Scientist: This site on aspartate racemase from Liquorilactobacillus vini mixes greasy helical side chains with charged ones and polar loop backbone. How does a nanobody cover the grease while satisfying the polar groups?

The target is: MKKLGLIGGMGPVSTIDYYQKLVVGFQQDHPQSCPPIVIDSLDVFELLKLEEQNDQAKLFRQLETSIENLTAAGAEYAALTANTPHMIFEELQAASPIPLVSILDPVGEAIKDHQQKKWHF

The starting nanobody is: QVQLQESGGGLVQAGGSLRLSCAASGYFFPYNTVGWYRQAPGKEREFVAAISPLGKTNYADSVKGRFTISRDNAKNTVYLQMNSLKPEDTAVYYCAAKEPFAPEFAYWGQGTQVTVSS

Here is the predicted structure of the unmutated complex.
Amino acid sequence: MKKLGLIGGMGPVSTIDYYQKLVVGFQQDHPQSCPPIVIDSLDVFELLKLEEQNDQAKLFRQLETSIENLTAAGAEYAALTANTPHMIFEELQAASPIPLVSILDPVGEAIKDHQQKKWHF
Amino acid sequence: QVQLQESGGGLVQAGGSLRLSCAASGYFFPYNTVGWYRQAPGKEREFVAAISPLGKTNYADSVKGRFTISRDNAKNTVYLQMNSLKPEDTAVYYCAAKEPFAPEFAYWGQGTQVTVSS
Repeated sequence: MKKLGLIGGMGPVSTIDYYQKLVVGFQQDHPQSCPPIVIDSLDVFELLKLEEQNDQAKLFRQLETSIENLTAAGAEYAALTANTPHMIFEELQAASPIPLVSILDPVGEAIKDHQQKKWHF
Repeated sequence: QVQLQESGGGLVQAGGSLRLSCAASGYFFPYNTVGWYRQAPGKEREFVAAISPLGKTNYADSVKGRFTISRDNAKNTVYLQMNSLKPEDTAVYYCAAKEPFAPEFAYWGQGTQVTVSS
């Protein structure tokens, strides 16, 4: 069973909600089993500061570092716990050593094409 | 979850002032962007002002210089100080909040009426 890495803390409420949905959904289909998950909880205030400064390069670097941390912790695929514009998702996937998946498909199914919307900054 | 309740609406003469309050319940309030929207009868809801978790403010052009948004995270409250009020400011004022990096405001209050008489 593949270990999922969550790029979390963007914000904390979203991360808690996604974690709950993953565990509940997994256990409905896999009795007496729990999904292996690792969460890298980022500092949302730091990310918001970078966004307000329009420093997209440093913001992207924070996400890349998170994927590296998740990979080092044994994650075999990763997902963001926030809406990801298609362009940012593709760039992050190109830089990632592990597959990225849509948050709407947490068990490794194909990425849904309606998740290709750009970020609204 | 965040729940929002507005207060401070009422009737005021043109040139007067009101302060609206938006009290939030929820342990993640400091992470939310909070904004004020208004809706006059027969018109679409329009943006008034917003304040980010870091304190950055944005205003609609129609209210710049007259309205001031502020937040008090210790009280989980956002304020809209409305000065030099005009009859055109008459509307139901809604407090709204959104999660970080979300595209839209997801949590809405019930609204408070502001009426500016000429």

Colleague: It begins with mostly aromatic and aliphatic contacts from all three CDR loops. Every structure and binding outcome here is predicted rather than measured. Numbering runs sequentially along each chain, not by an antibody scheme, and each round mutates the best nanobody so far, the working design.

Scientist: Is P30→V, in CDR1, predicted to strengthen or weaken binding?

Colleague: It is predicted to strengthen it, so V30 enters the working design. Both proline and valine only graze target F45, so the contacts don't explain the gain.

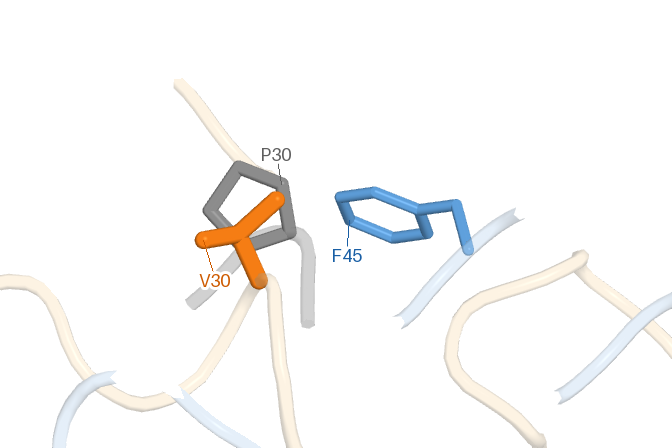
P30→V beside target F45, with the old side chain gray, the new one orange and target residues blue. Dashes in these pictures mark polar contacts in a single prediction; the text counts only contacts that most of the models share.

Scientist: I need a binder at least as good as the working design. Does L54→F, in CDR2, clear that bar?

Colleague: No, it is predicted to fall far short. Leucine nestles against target F45, L48 and K49, whereas the phenylalanine variant has no reliable placement. The rigid ring may fit that helix face poorly.

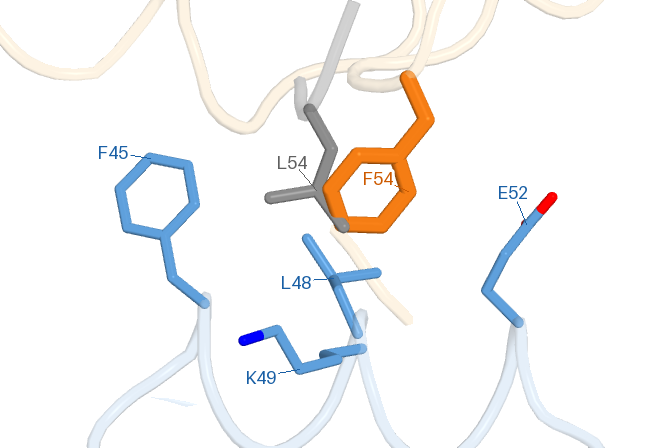
L54→F with target F45, L48, K49 and E52.

Scientist: Evaluate L54→K: better binder, worse or equivalent?

Colleague: Worse, by prediction. Lysine trades leucine's packing for a salt bridge to target E52. The nanobody shifts, its E99 gaining hydrogen bonds to the backbone of target V13 and S14 while its P53 leaves target F45 and L48. The polar gains apparently don't repay the lost hydrophobic contact.

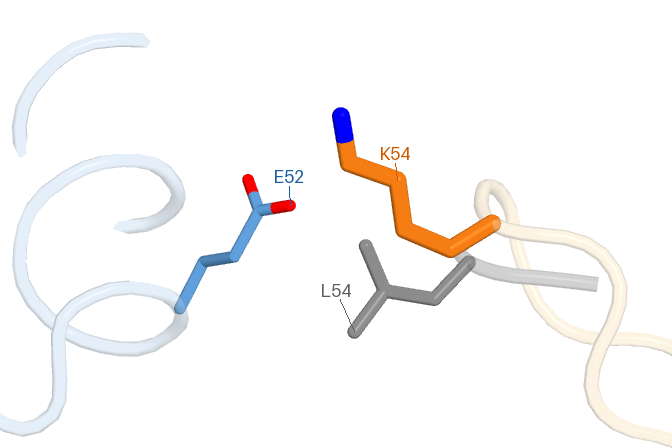
L54→K with target E52, the old binder laid onto the new pose.

Scientist: Do L54→I and K56→R, with P100→L in CDR3, strengthen or weaken binding?

Colleague: They are predicted to weaken it greatly. Beforehand, L54 sits on its helix patch, K56 against target E52, and P100 against target G11 and V44. Afterwards no dependable arrangement emerges, and the blame can't be divided.

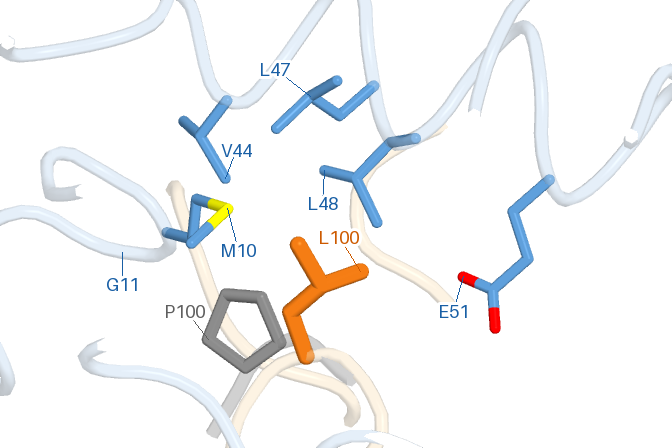
P100→L with target residues including G11, V44 and L48.

Scientist: Does Y31→R in CDR1, with F101→W in CDR3, at least match the working design?

Colleague: No, predicted binding falls far below it. Y31 normally covers target P12, V44 and F45, and F101 lies among target M10, L47, L48 and E51. The variant can't be placed with confidence. A charge on a greasy patch or an oversized ring could be responsible.

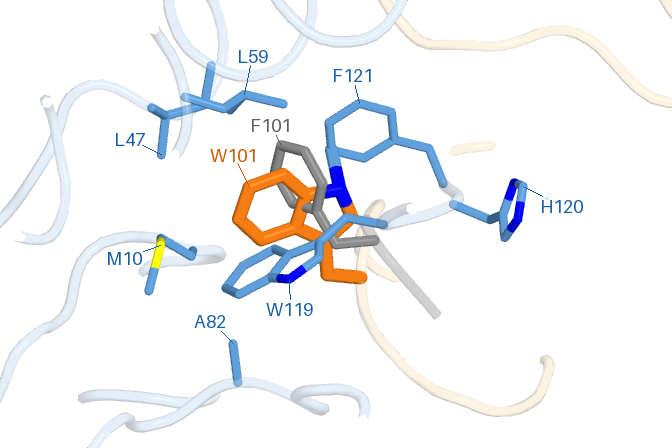
F101→W with target residues including M10, L47 and W119.

Scientist: How do Y27→H, E99→Q and F101→Q rate together?

Colleague: As a worse binder in the predictions. Position 27, in CDR1, has no lasting contact either way. In CDR3, Q99 rests on target V13, which glutamate only brushes, but Q101 merely skims target M10, E51, A82 and N83. Losing the ring's hydrophobic packing is a plausible cost, though it isn't isolated.

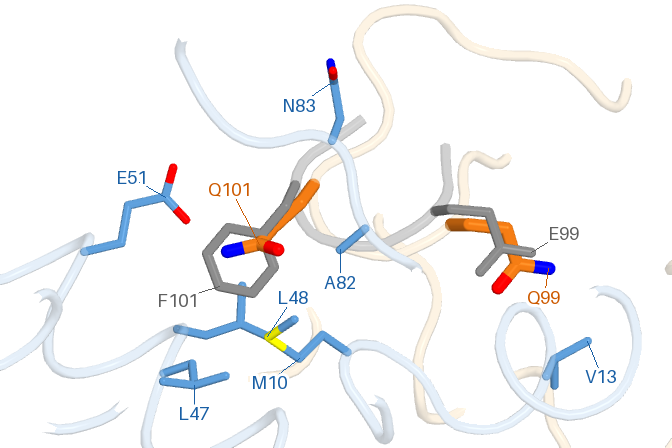
F101→Q and E99→Q with target residues including M10, V13, L47 and L48.

Scientist: Which way do N32→L, in CDR1, and E99→D move binding?

Colleague: Toward stronger predicted binding, and both are kept. The pose shifts, and L32 meets target V13, where asparagine had no steady partner. D99 settles against target G11, V13 and S14, hydrogen bonding to all three backbones and the S14 side chain. Backbone NH groups at a helix's start welcome a carboxylate, and the shorter acid may position it better, though the two mutations share the credit. Binder P100 also gains target L48 and binder Y107 gains target V13, while binder Y31 loses target V44.

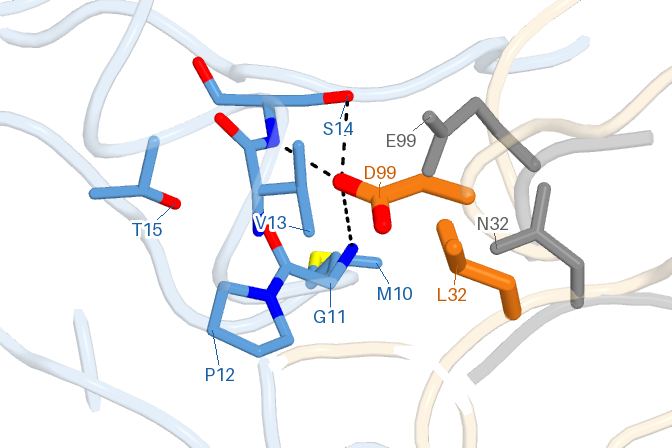
E99→D and N32→L with target M10 through T15.

Scientist: Does F28→Y, in CDR1, meet the new bar?

Colleague: Yes, it is predicted to match it, and F28 stays. Both rings lean on target V13 and I16, so the hydroxyl seems to add nothing.

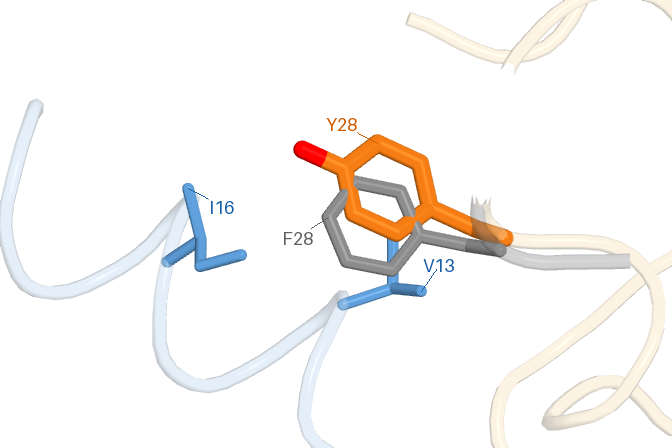
F28→Y with target V13 and I16.

Scientist: Is S52→F, in CDR2, better, worse or equivalent?

Colleague: Equivalent, as modelled, so serine stays. A glancing contact with target E52 gives way to one with target L48, probably burying too little of the ring to matter.

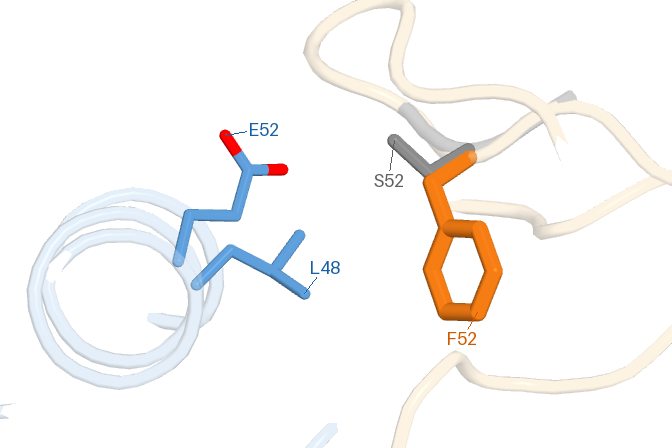
S52→F with target L48 and E52.

Scientist: Does P103→L, in CDR3, strengthen or weaken binding?

Colleague: Neither; predicted binding stays about the same, and the mutation isn't kept. Leucine rests against target N83 just as proline does.

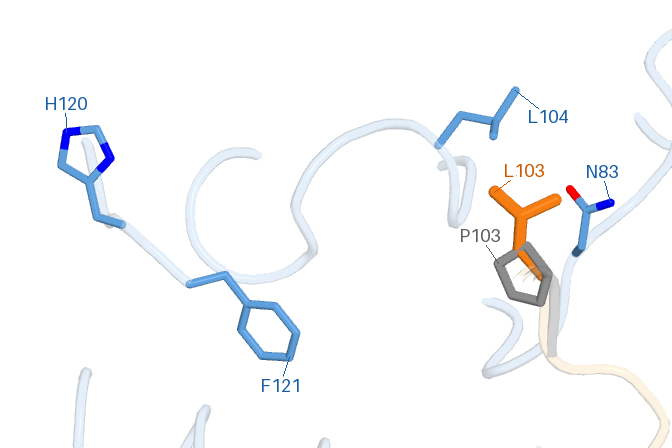
P103→L with target N83, L104, H120 and F121.

Scientist: Does P100→L alone hold up against the working design?

Colleague: No, it is expected to bind far more weakly. Leucine keeps proline's contacts with target V44 and L48, and binder Y31 regains target V44. But binder P53, L54 and K56 lose target L48, K49 and E52, respectively. Proline's compact ring may shape CDR3 so that CDR2 can also seat.

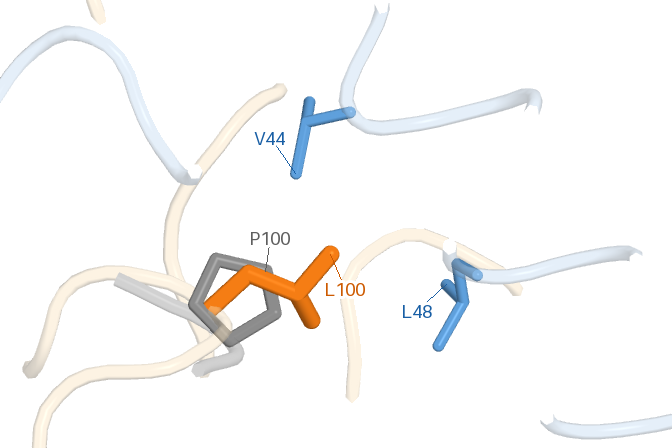
P100→L with target V44 and L48.

Scientist: Evaluate S52→N, K56→S and P103→V together.

Colleague: A better predicted binder, and all three join the working design. N52 and S56 each hydrogen bond to target E52, which the old serine only grazed and the lysine simply lay against. V103 keeps the contact with target N83. Two short donors plausibly suit that carboxylate, but no mutation can be credited alone.

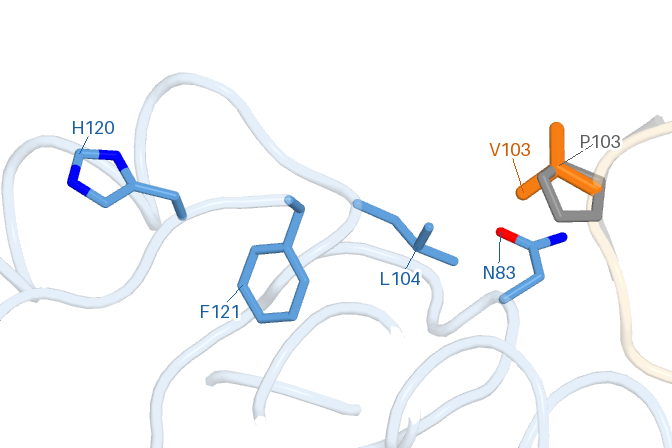
P103→V with target N83, L104, H120 and F121.

Scientist: Do N52→R and L54→W tighten or loosen binding?

Colleague: They are predicted to loosen it sharply. R52 swaps the hydrogen bond to target E52 for a salt bridge to target E51. W54 keeps target L48 and K49 and reaches E52, but abandons F45, while binder D99 adds target M10. The two bulky residues may fit this helix less closely.

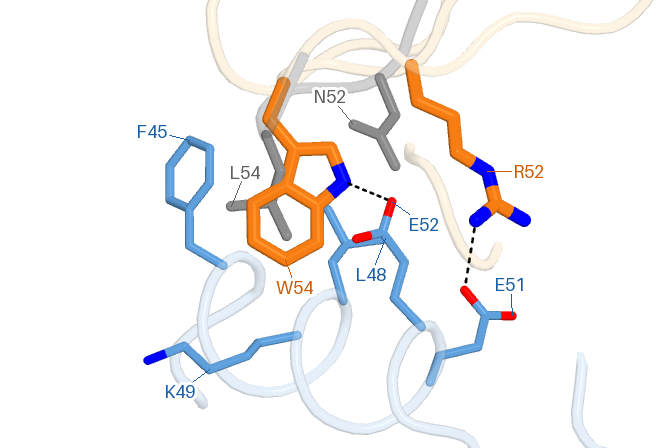
L54→W and N52→R with target F45, L48, K49, E51 and E52.

Scientist: Do L54→K, V103→N and Y107→V clear the bar?

Colleague: No, they fall short in the predictions. K54 loses target F45, and binder N52 loses its bond to target E52. In CDR3, V107 gives up tyrosine's packing on target V13 and hydrogen bond to target D17. N103 gains a hydrogen bond to target N83 and binder D99 touches target M10, apparently too little to compensate.

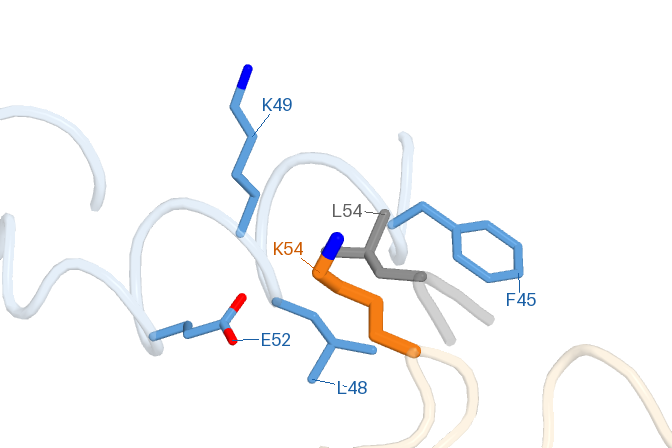
L54→K with target F45, L48, K49 and E52.

Scientist: What is the verdict on D99→N, F101→N and V103→T?

Colleague: A far worse predicted binder, in a shifted pose. Of aspartate's hydrogen bonds, neutral N99 retains only the one to target S14's backbone. N101 bonds to target M10 and N83 but loses the ring's contacts with target V44, L47, L48 and E51. T103 just brushes target N83 and D105. Lost charge and lost hydrophobic surface may both contribute.

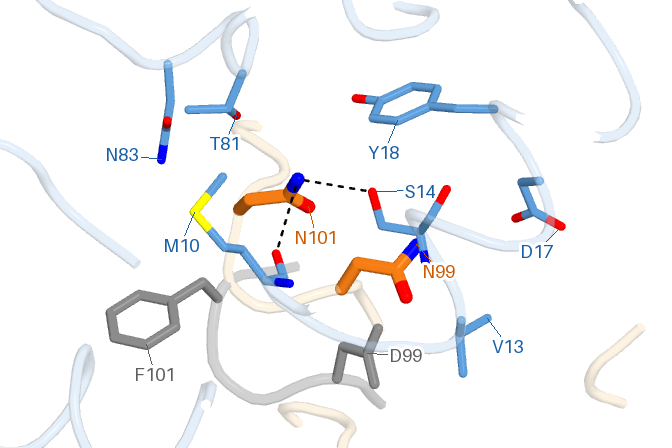
F101→N and D99→N with target residues including M10, V13, S14 and N83.

Scientist: Do F28→M, F101→L and Y107→S strengthen or weaken binding?

Colleague: They are predicted to weaken it. M28 keeps target V13 but exchanges I16 for P12. L101 reaches only target M10 and L47, losing the backbone hydrogen bond to N83, and S107 lets go of target V13 and D17. Three rings vanish together, so their separate worth is unclear.

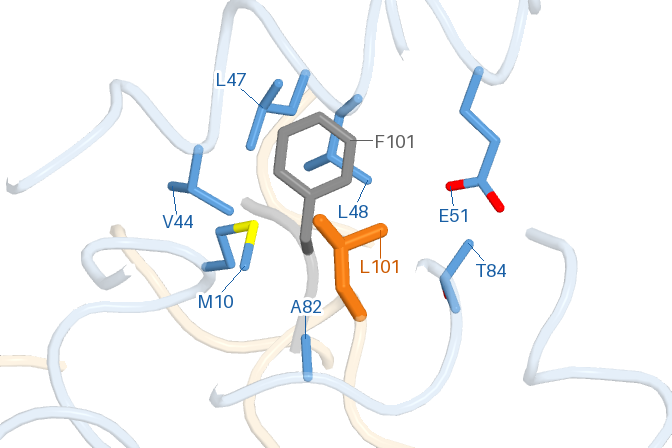
F101→L with target residues including M10, V44, L47 and L48.

Scientist: Is F101→I alone at least as good as the working design?

Colleague: No, its computed binding is far weaker. Phenylalanine spans target M10, V44, L47, L48 and E51, while isoleucine scarcely reaches M10. Binder D99 loses its bond to target V13 and binder V103 leaves target N83, although binder Q1 picks up target D17. Hydrophobicity alone seems insufficient without the ring's reach and shape.

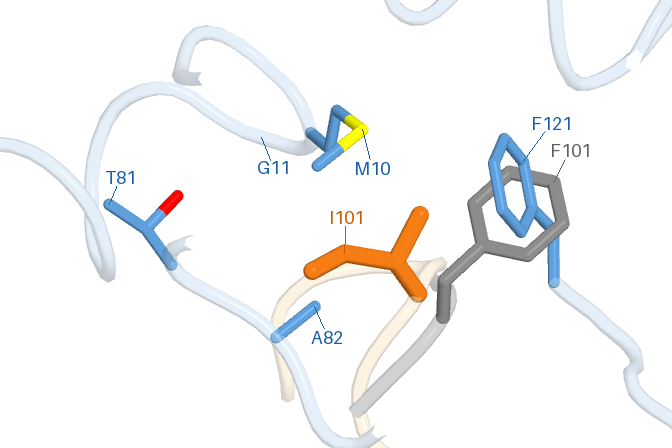
F101→I with target residues including M10, G11 and A82, the old binder laid onto the new pose.

Scientist: Evaluate F28→W, Y31→W and F101→H.

Colleague: A worse binder, as predicted. W28 adds target P12 to V13 and I16, and W31 keeps target P12 and F45. H101 retains much of phenylalanine's packing and adds hydrogen bonds to target M10 and E51. Yet the pose moves, separating binder L32 from target V13 and breaking binder N52's bond to target E52. Burying a polar ring may be costly, or the tryptophans may displace the loops.

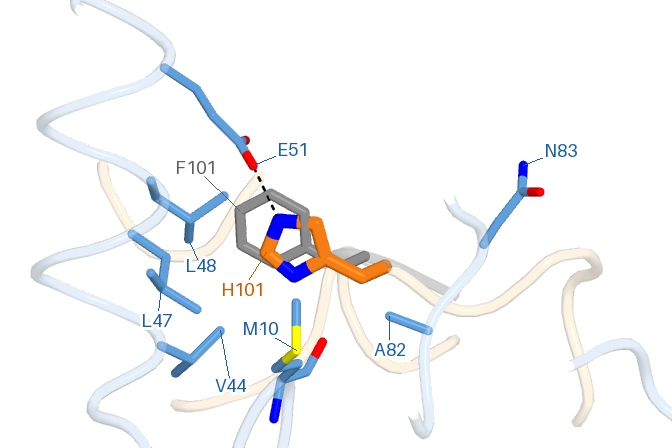
F101→H with target residues including M10, L47, E51 and N83.

Scientist: Which design comes out best overall?

Colleague: The one carrying P30→V, N32→L, S52→N, K56→S, E99→D and P103→V. It is predicted to bind far better than the start, with a confidently modelled interface.

Its sequence is: QVQLQESGGGLVQAGGSLRLSCAASGYFFVYLTVGWYRQAPGKEREFVAAINPLGSTNYADSVKGRFTISRDNAKNTVYLQMNSLKPEDTAVYYCAAKDPFAVEFAYWGQGTQVTVSS

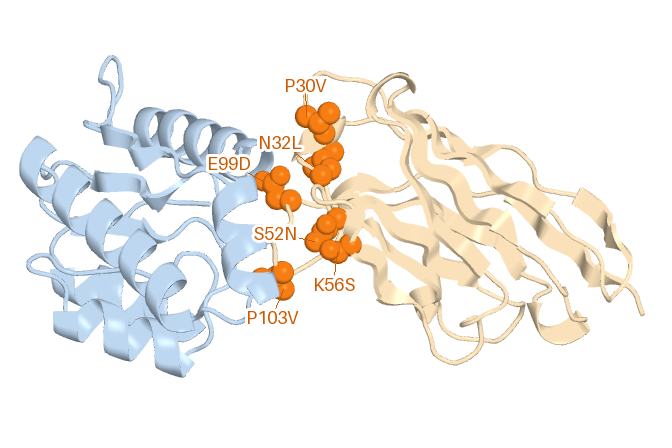
The final complex, target pale blue and binder pale orange, with side chains that differ from the start as orange spheres.

Scientist: So what does this target want from a binder?

Colleague: The predictions favor closely fitted hydrophobic residues: phenylalanine at 101 among target M10, V44, L47 and L48, proline at 100 beside it, and P53 and L54 on target F45 and L48. Binder F28, Y31, L32 and Y107 cover the patch around target P12 and V13. They also favor short polar partners, though these arrive in combinations: aspartate at 99 for the backbone of target G11, V13 and S14, and small donors at 52 and 56 for target E52.

Position 28 tolerates tyrosine, and 103 accepts several aliphatic side chains. The predictions argue against aromatics or lysine at 54, leucine at 100, and replacing the phenylalanine at 101. Avoid buying a new salt bridge or hydrogen bond at the price of that hydrophobic fit.